# Nanobody variants against a HicB-like antitoxin

The target is a HicB-like antitoxin domain-containing protein from Dethiosulfovibrionaceae.

Target sequence: MNKVPYYTYPAVFYPDGDGWSVEFPDLENCFTSADSLEEALIEAQSILEDCMYFREVQKDEIPEPTDVDTIVPPEGGLVQRVVADMGPTRRAWSKKSVKKTLTVPSWMEEELKKHEDINVSFILQEAIKKELNIKEPSL

Starting nanobody, numbered sequentially along the chain: QLQLVESGGGLVQAGGSLRLSCTASGSTKSMGWFRQGPGKEREFVAVILGSDDSLYYVDSVKGRFTISRDNAKNTLYLQMNSLKSEDTAVYYCAASENSRNISAYWGKGTRVTVSS

Predicted structure:
């Protein structure tokens, strides 16, 4: 199946009100903003990763990146290459699951029937994370 | 530690409507809805990427579902109209936080059953 490990696209950063806006000329609907340029640089990577993930999922066109040297930023702005790291991003959004066959005492099943709003899989996952002293992994 | 709590699921007849809500315990960047039908893998439904103007929908829900967000309440919505039996699933709210911690946070899900 796939999948390139990285995408690189130029992004345009420019002052906008009291903060900064980020746009990707090659990617419609891929933009973000932040209170400072430093935060905007961080946000740009994050939004590019999400944009590319959902383009992959939708099987939307993934355009060739425009040459950064041909892009003229607006007054006070700048252009920078942004790299998306797709491995961790795909794992975060796909959240692969496996089935586990388990048994519980009959009294426990009877109690669970009284509370049909209970998501047993979620409870199990939270319990395992606590027992292992881990957060949900990024891989 | 971002927490996500879904609500609004239930039983509805085909052609009907439901509105799902998801409240986040803090600020989010991208938020979206995924669903998992019986015996199926979890699939994307709709997402807001970064700003409220960056919306994506899976083709099967376009024109029927509308995603929106109220940033003041940290709440994501999914308005589901013209529901079909194939929309039956557990619907999960998911959100990303920032690039420094490449993780998606997930709610426990809310069940939607569409009866024919």
């Amino acid at each position: 199946m796939n999948k390139v490990p990285y995408y690189t696209y130029p992004a345009v950063f420019y002052p906008d009100g009291d903060g900064w806006s980020v746009e990707f000329p090659d990617l419609e609907n891929c933009f973000t903003s932040a209170d400072s340029l430093e935060e905007a640089l961080i946000e740009a990577q994050s939004i590019l990763e999400d944009c590319m993930y959902f383009r992959e999922v939708q099987k939307d066109e993934i355009p060739e990146p425009t040459d950064v040297d041909t892009i003229v930023p607006p007054e006070g702005g700048l252009v920078q290459r942004v790299v998306a790291d797709m491995g961790p991003t795909r794992r975060a959004w796909s959240k692969k699951s496996v089935k586990k066959t388990l048994t519980v005492p009959s009294w426990m099943e009877e109690e669970l029937k009284k509370h049909e709003d209970i998501n047993v899989s979620f409870i199990l996952q939270e319990a395992i994370k606590k027992e292992l002293n881990i957060k949900e992994p990024s891989l | 530690q971002l927490q996500l709590v879904e609500s609004g699921g239930g039983l509805v007849q085909a052609g009907g409507s439901l509105r799902l809500s998801c409240t986040a315990s803090g600020s989010t960047k991208s938020m979206g809805w995924f669903r998992q039908g019986p015996g199926k893998e979890r699939e994307f439904v709709a997402v807001i990427l970064g700003s409220d103007d960056s919306l994506y929908y899976v083709d099967s829900v376009k024109g029927r579902f509308t995603i929106s967000r109220d940033n003041a309440k940290n709440t994501l919505y999914l308005q589901m109209n013209s529901l079909k039996s194939e929309d039956t699933a557990v619907y999960y709210c998911a959100a990303s936080e920032n690039s420094r911690n490449i993780s998606a946070y997930w709610g426990k899900g809310t069940r939607v059953t569409v009866s024919s």

All structures and outcomes here are computed rather than measured.

## The target's helical face

Q: Does the starting nanobody gain or lose affinity with lysine 29 to phenylalanine, isoleucine 102 to tyrosine, serine 103 to leucine and alanine 104 to proline? Lys29 forms a salt bridge with target Glu43, Ile102 meets target Pro88, Ser103 grazes the surface, and Ala104 rests on target Ala92 and Trp93.

A: It is predicted to lose affinity, so the start remains the incumbent, the best design so far. The variant cannot be placed reliably. Removing the salt bridge or constraining the backbone with proline could be responsible, but neither is tested alone.

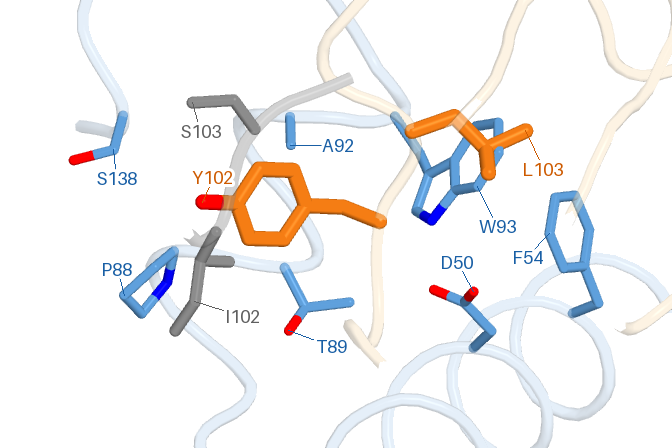
Isoleucine 102 to tyrosine and serine 103 to leucine, overlaid on the earlier pose near target Pro88 and Ala92, with old side chains gray, new ones orange and target residues blue. Dashes in these pictures mark polar contacts in a single prediction; some don't hold up in repeat predictions, and the text doesn't count them.

Q: What's the likely effect of valine 47 to tyrosine? The valine lies against target Phe54.

A: Likely a loss in predicted binding, and the incumbent stays. No dependable binding mode emerges, perhaps because tyrosine's ring is too large for the space beside the target's aromatics.

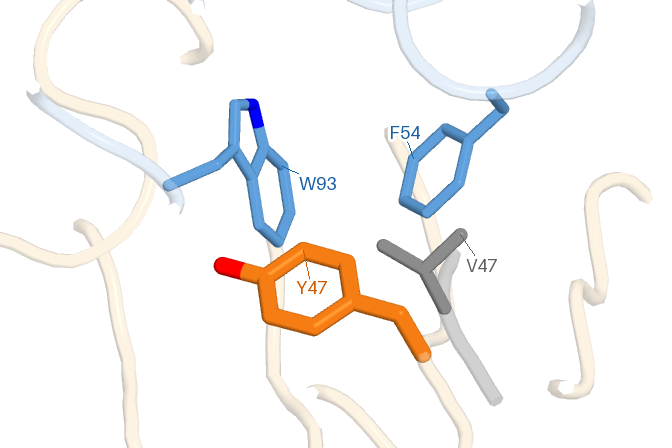
Valine 47 to tyrosine, beside target Phe54 and Trp93.

## The target's Asn29 loop and its neighbours

Q: How would you describe the impact of serine 54 to asparagine? The serine touches target Asn29 and hydrogen-bonds to its backbone.

A: Strongly positive, by prediction, making this the incumbent. Asn54 contacts target Asn29 and Phe31 and hydrogen-bonds to the backbone of target Cys30 and Phe31. The binder's Tyr56 now engages target Asn29 too. The larger side chain probably fills this site better.

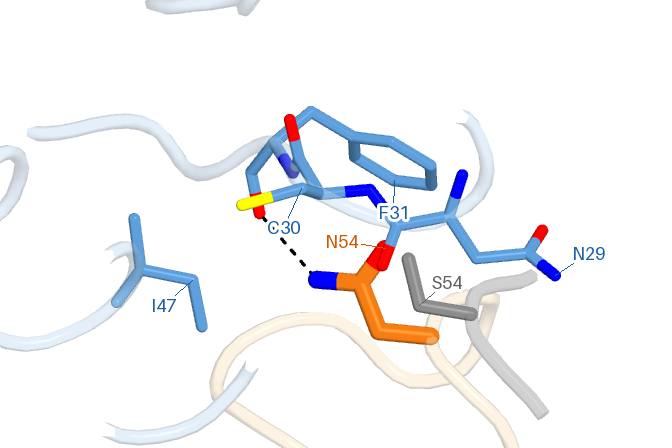
Serine 54 to asparagine, with target Asn29, Cys30 and Phe31.

Q: Is affinity gained or lost with leucine 49 to arginine, asparagine 54 to glycine, serine 99 to arginine and tyrosine 105 to threonine? Leu49 sits against target Asp50, Cys51 and Phe54, Asn54 holds the target backbone, Ser99 hydrogen-bonds to target Glu43 and Ser46, and Tyr105 has no regular partner.

A: A large loss is predicted, so the incumbent stands. The variant finds no settled position. Burying a charge at 49 and removing the side chain at 54 are both plausible causes.

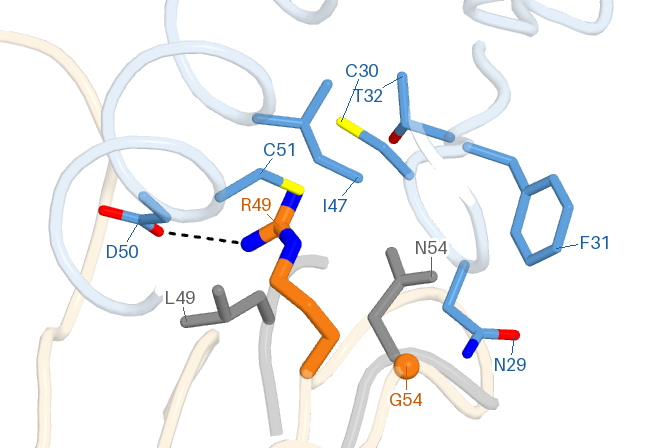
Leucine 49 to arginine and asparagine 54 to glycine, near target Asn29, Phe31, Asp50 and Cys51.

Q: What's the likely effect of tyrosine 56 to arginine? The tyrosine contacts target Asn29, Cys51 and Phe54 and hydrogen-bonds to the Asn29 backbone.

A: A large loss in binding is expected, and Tyr56 stays. The variant's placement is uncertain, but a flexible, charged side chain is probably a poor replacement for a ring spanning the target's loop and helix.

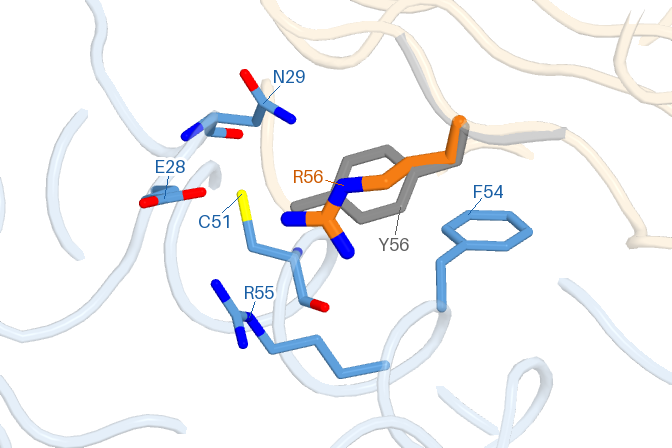
Tyrosine 56 to arginine, overlaid on the earlier pose beside target Asn29, Cys51 and Phe54.

Q: What is the impact of valine 47 to isoleucine, serine 51 to lysine, asparagine 54 to serine and serine 99 to phenylalanine? Val47 touches target Phe54, Ser51 lacks a consistent contact, Asn54 bonds to target Cys30 and Phe31, and Ser99 to target Glu43 and Ser46.

A: Negative, as computed, leaving the incumbent unchanged. Ile47 adds target Trp93, Lys51 brushes target Ser33, and Phe99 meets target Ile42 without the former hydrogen bonds. Ser54 retreats to target Asn29. That reversal probably contributes, given the earlier single substitution at 54.

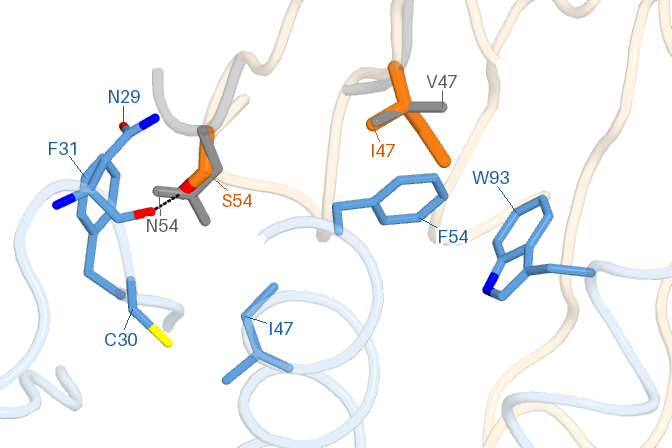
Asparagine 54 to serine and valine 47 to isoleucine, with target Asn29, Phe31, Phe54 and Trp93.

## The nanobody's third loop and the target's strand

Q: Does alanine 104 to threonine gain or lose affinity? The alanine rests on target Ala92 and Trp93.

A: Neither gain nor loss is predicted, so alanine is kept. Thr104 still touches target Trp93 and hydrogen-bonds to the backbone of target Ala92. That bond may only repay the cost of taking the hydroxyl out of water.

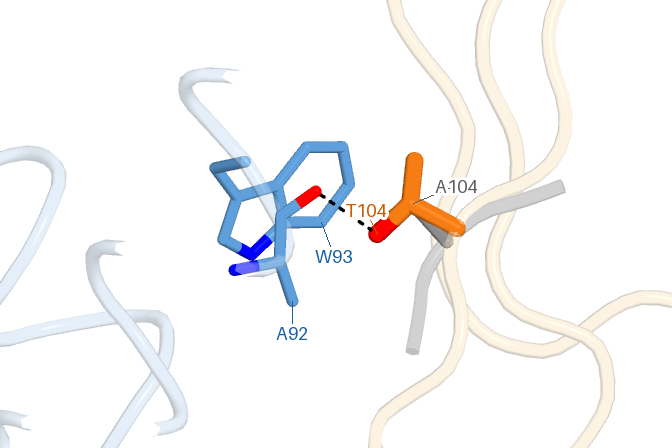
Alanine 104 to threonine, beside target Ala92 and Trp93.

Q: What's the likely effect of aspartate 52 to leucine? The aspartate makes no lasting contact with the target.

A: Likely a gain in modelled binding, and Leu52 joins the incumbent. It lies against target Phe31 and Thr32. A nonpolar side chain can presumably cover this strand, whereas a carboxylate prefers water.

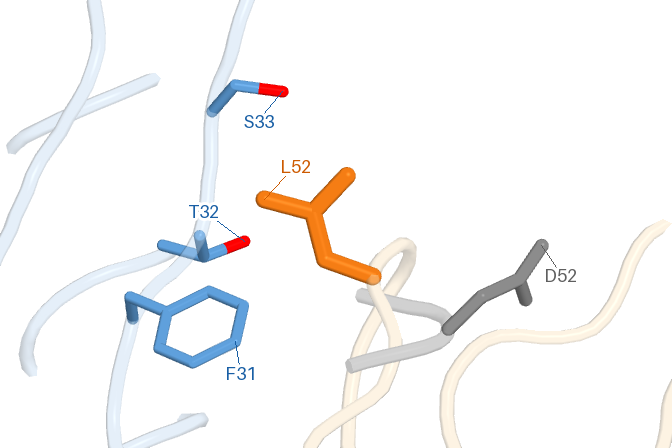
Aspartate 52 to leucine, with target Phe31, Thr32 and Ser33.

Q: How would you describe the impact of serine 96 to tryptophan? The serine only grazes target Trp93.

A: Positive, according to the prediction, and the variant becomes the incumbent. Trp96 reaches target Phe54 and Trp93, probably burying more hydrophobic surface. The binder also shifts: its Lys62 gains a salt bridge to target Asp60, while its Ser30 loses a hydrogen bond to target Asp50. The benefit may therefore not be purely local.

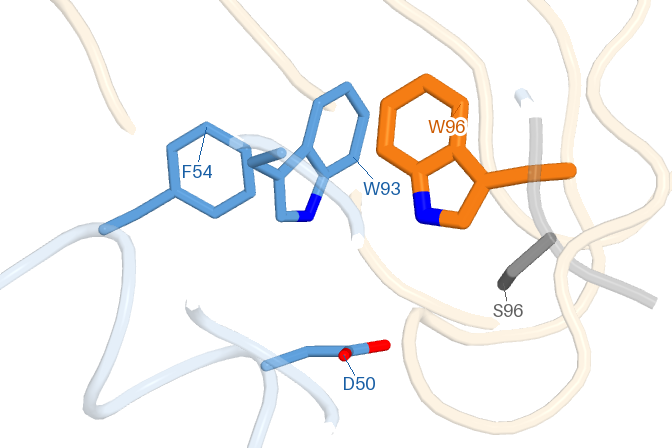
Serine 96 to tryptophan, among target Asp50, Phe54 and Trp93.

Q: Does affinity rise or fall with serine 30 to valine, leucine 49 to asparagine, asparagine 98 to valine and serine 99 to aspartate? Ser30 skims target Asp50, Leu49 contacts target Asp50, Cys51 and Phe54, Asn98 meets target Ser46, and Ser99 touches target Thr89 while its backbone bonds to target Asp50.

A: Predicted affinity falls sharply, and the incumbent holds. No reliable complex emerges. Asp99 may be repelled by target Asp50, and polar Asn49 may suit the leucine's site poorly, but these effects cannot be separated.

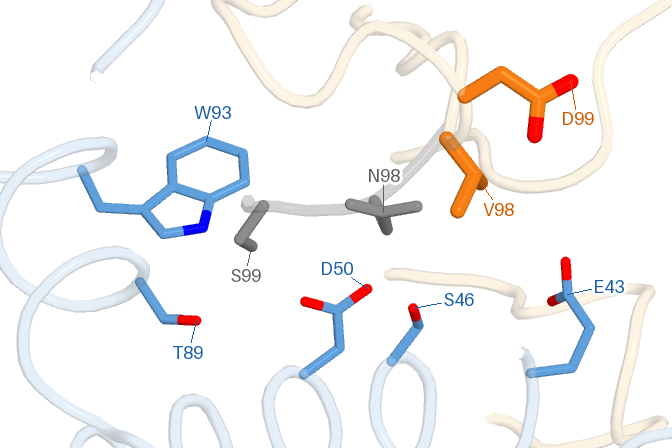
Serine 99 to aspartate and asparagine 98 to valine, overlaid on the earlier pose near target Ser46, Asp50 and Thr89.

Q: What's the likely effect of asparagine 101 to threonine? The asparagine just brushes target Pro137.

A: Likely no real change in computed binding, so Asn101 remains. Thr101 finds no steady partner, and the binder's Ser99 loses its backbone bond to target Asp50. Position 101 seems peripheral.

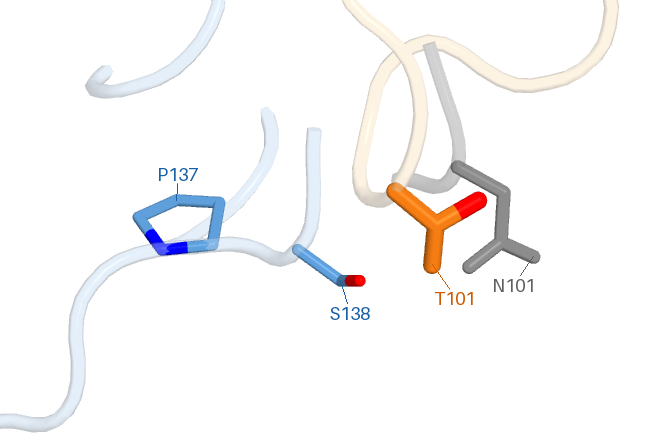
Asparagine 101 to threonine, near target Pro137 and Ser138.

## Between the target's strand and helix

Q: What is the impact of asparagine 54 to valine, tryptophan 96 to isoleucine, asparagine 98 to glutamine and arginine 100 to lysine? Asn54 bonds to the backbone of target Cys30 and Phe31, Trp96 contacts target Phe54 and Trp93, Asn98 touches target Ser46, and Arg100 forms a salt bridge with target Glu49.

A: The predicted impact is positive, and all four enter the incumbent. Val54 contacts target Asn29, Phe31 and Ile47, Ile96 lies on target Ala92 and Trp93, and Gln98 hydrogen-bonds to target Ser46. Lys100 merely grazes target Ile42. The binder's Ser30 regains its bond to target Asp50, and its Ser51 bonds to target Thr32 and Ser33. The combined fit apparently outweighs the lost salt bridges of binder Arg100 and Lys62, though no single substitution can take the credit.

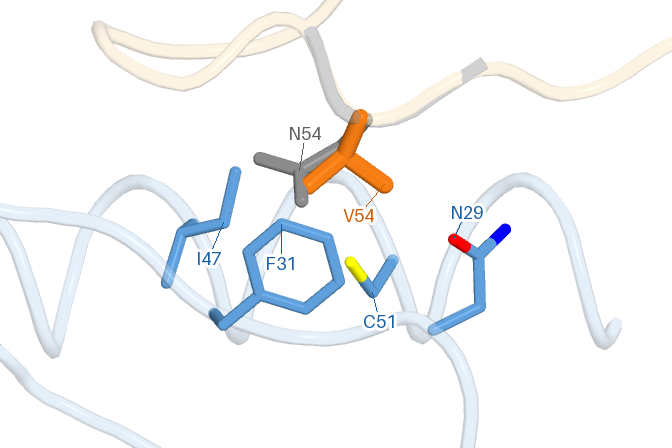
Asparagine 54 to valine, with the old binder overlaid on the new pose near target Asn29, Phe31 and Ile47.

Q: Does valine 54 to serine gain or lose affinity? The valine nestles among target Asn29, Phe31 and Ile47.

A: It is predicted to lose affinity, and valine stays. Ser54 hydrogen-bonds to the backbone of target Asn29 and Phe31 but misses target Ile47. Since serine trails both asparagine and valine, filling this site seems to matter more than hydrogen bonding alone.

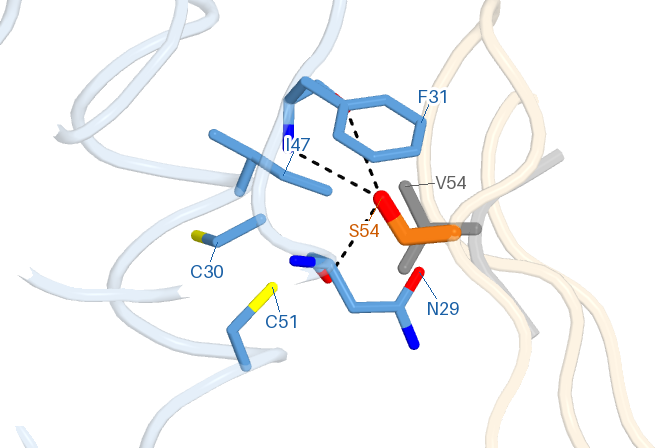
Valine 54 to serine, with target Asn29, Phe31 and Ile47.

Q: What's the likely effect of glycine 50 to alanine? The glycine lightly touches target Thr32 and Ile47.

A: A large loss in binding is expected, so glycine is retained. Alanine makes the same faint contacts, but the binder's Ser30 and Ser51 lose their hydrogen bonds to the target. The added methyl may crowd the site or disfavor a backbone shape that glycine allows.

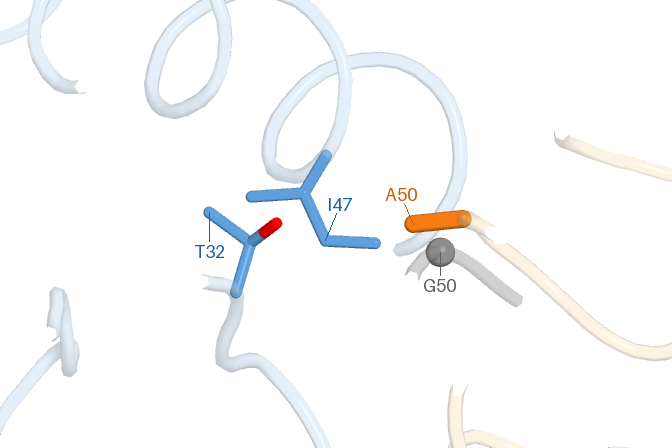
Glycine 50 to alanine, beside target Thr32 and Ile47.

Q: How would you describe the impact of serine 30 to tryptophan? The serine hydrogen-bonds to target Asp50 and touches target Trp93.

A: Strongly negative, as modelled, and the incumbent stays. Trp30 also bonds to target Asp50 but meets target Ser46 instead of Trp93, and the binder's Ile102 leaves target Pro88. The bulky ring probably pushes neighbouring surfaces apart.

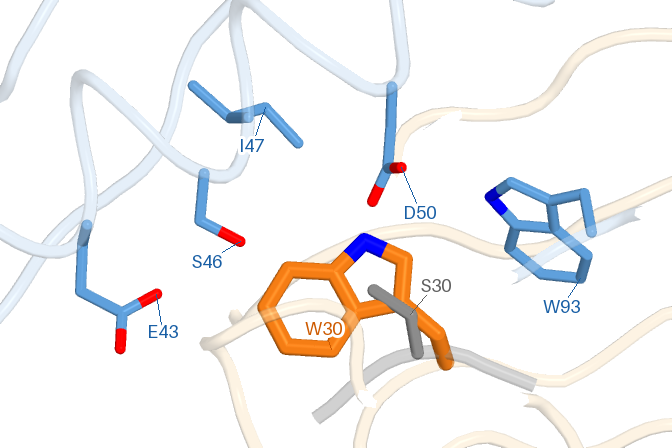
Serine 30 to tryptophan, near target Ser46, Asp50 and Trp93.

## The whole interface

The best design combines aspartate 52 to leucine, serine 54 to valine, serine 96 to isoleucine, asparagine 98 to glutamine and arginine 100 to lysine. Its interface is confidently modelled, and it is predicted to bind far better than the start.

Final sequence: QLQLVESGGGLVQAGGSLRLSCTASGSTKSMGWFRQGPGKEREFVAVILGSLDVLYYVDSVKGRFTISRDNAKNTLYLQMNSLKSEDTAVYYCAAIEQSKNISAYWGKGTRVTVSS

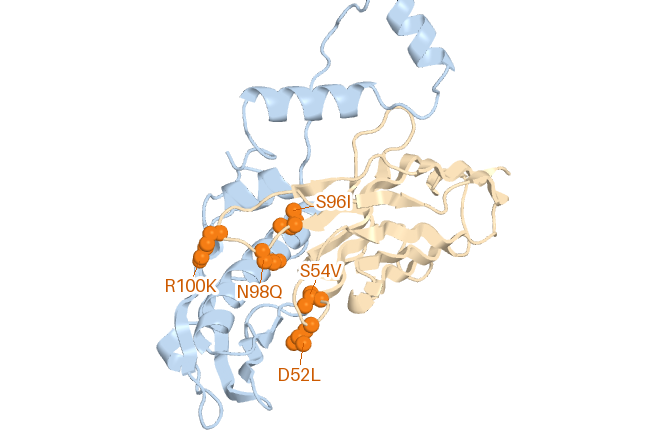
The final complex, with the target pale blue, the binder pale orange and side chains that differ from the start as orange spheres.

The predictions favor hydrophobic cover for the target's helices. Binder Phe44, Val47, Leu49 and Tyr56 surround target Phe54, while binder Phe34, Val47, Ile96 and Trp106 meet target Trp93. Beside target Phe31, they favor a nonpolar residue such as leucine at binder position 52, and valine or asparagine over serine at 54.

Polar contacts complete the modelled interface, pairing binder Lys29, Ser30 and Gln98 with target Glu43, Asp50 and Ser46 respectively, and binder Ser51 with the target's strand. In the binder, the predictions favor keeping Gly50 and avoiding bulky aromatics at 30 and 47 or arginine at 56. Polar or charged residues at 49 also look unfavorable, though that evidence comes only from combined substitutions.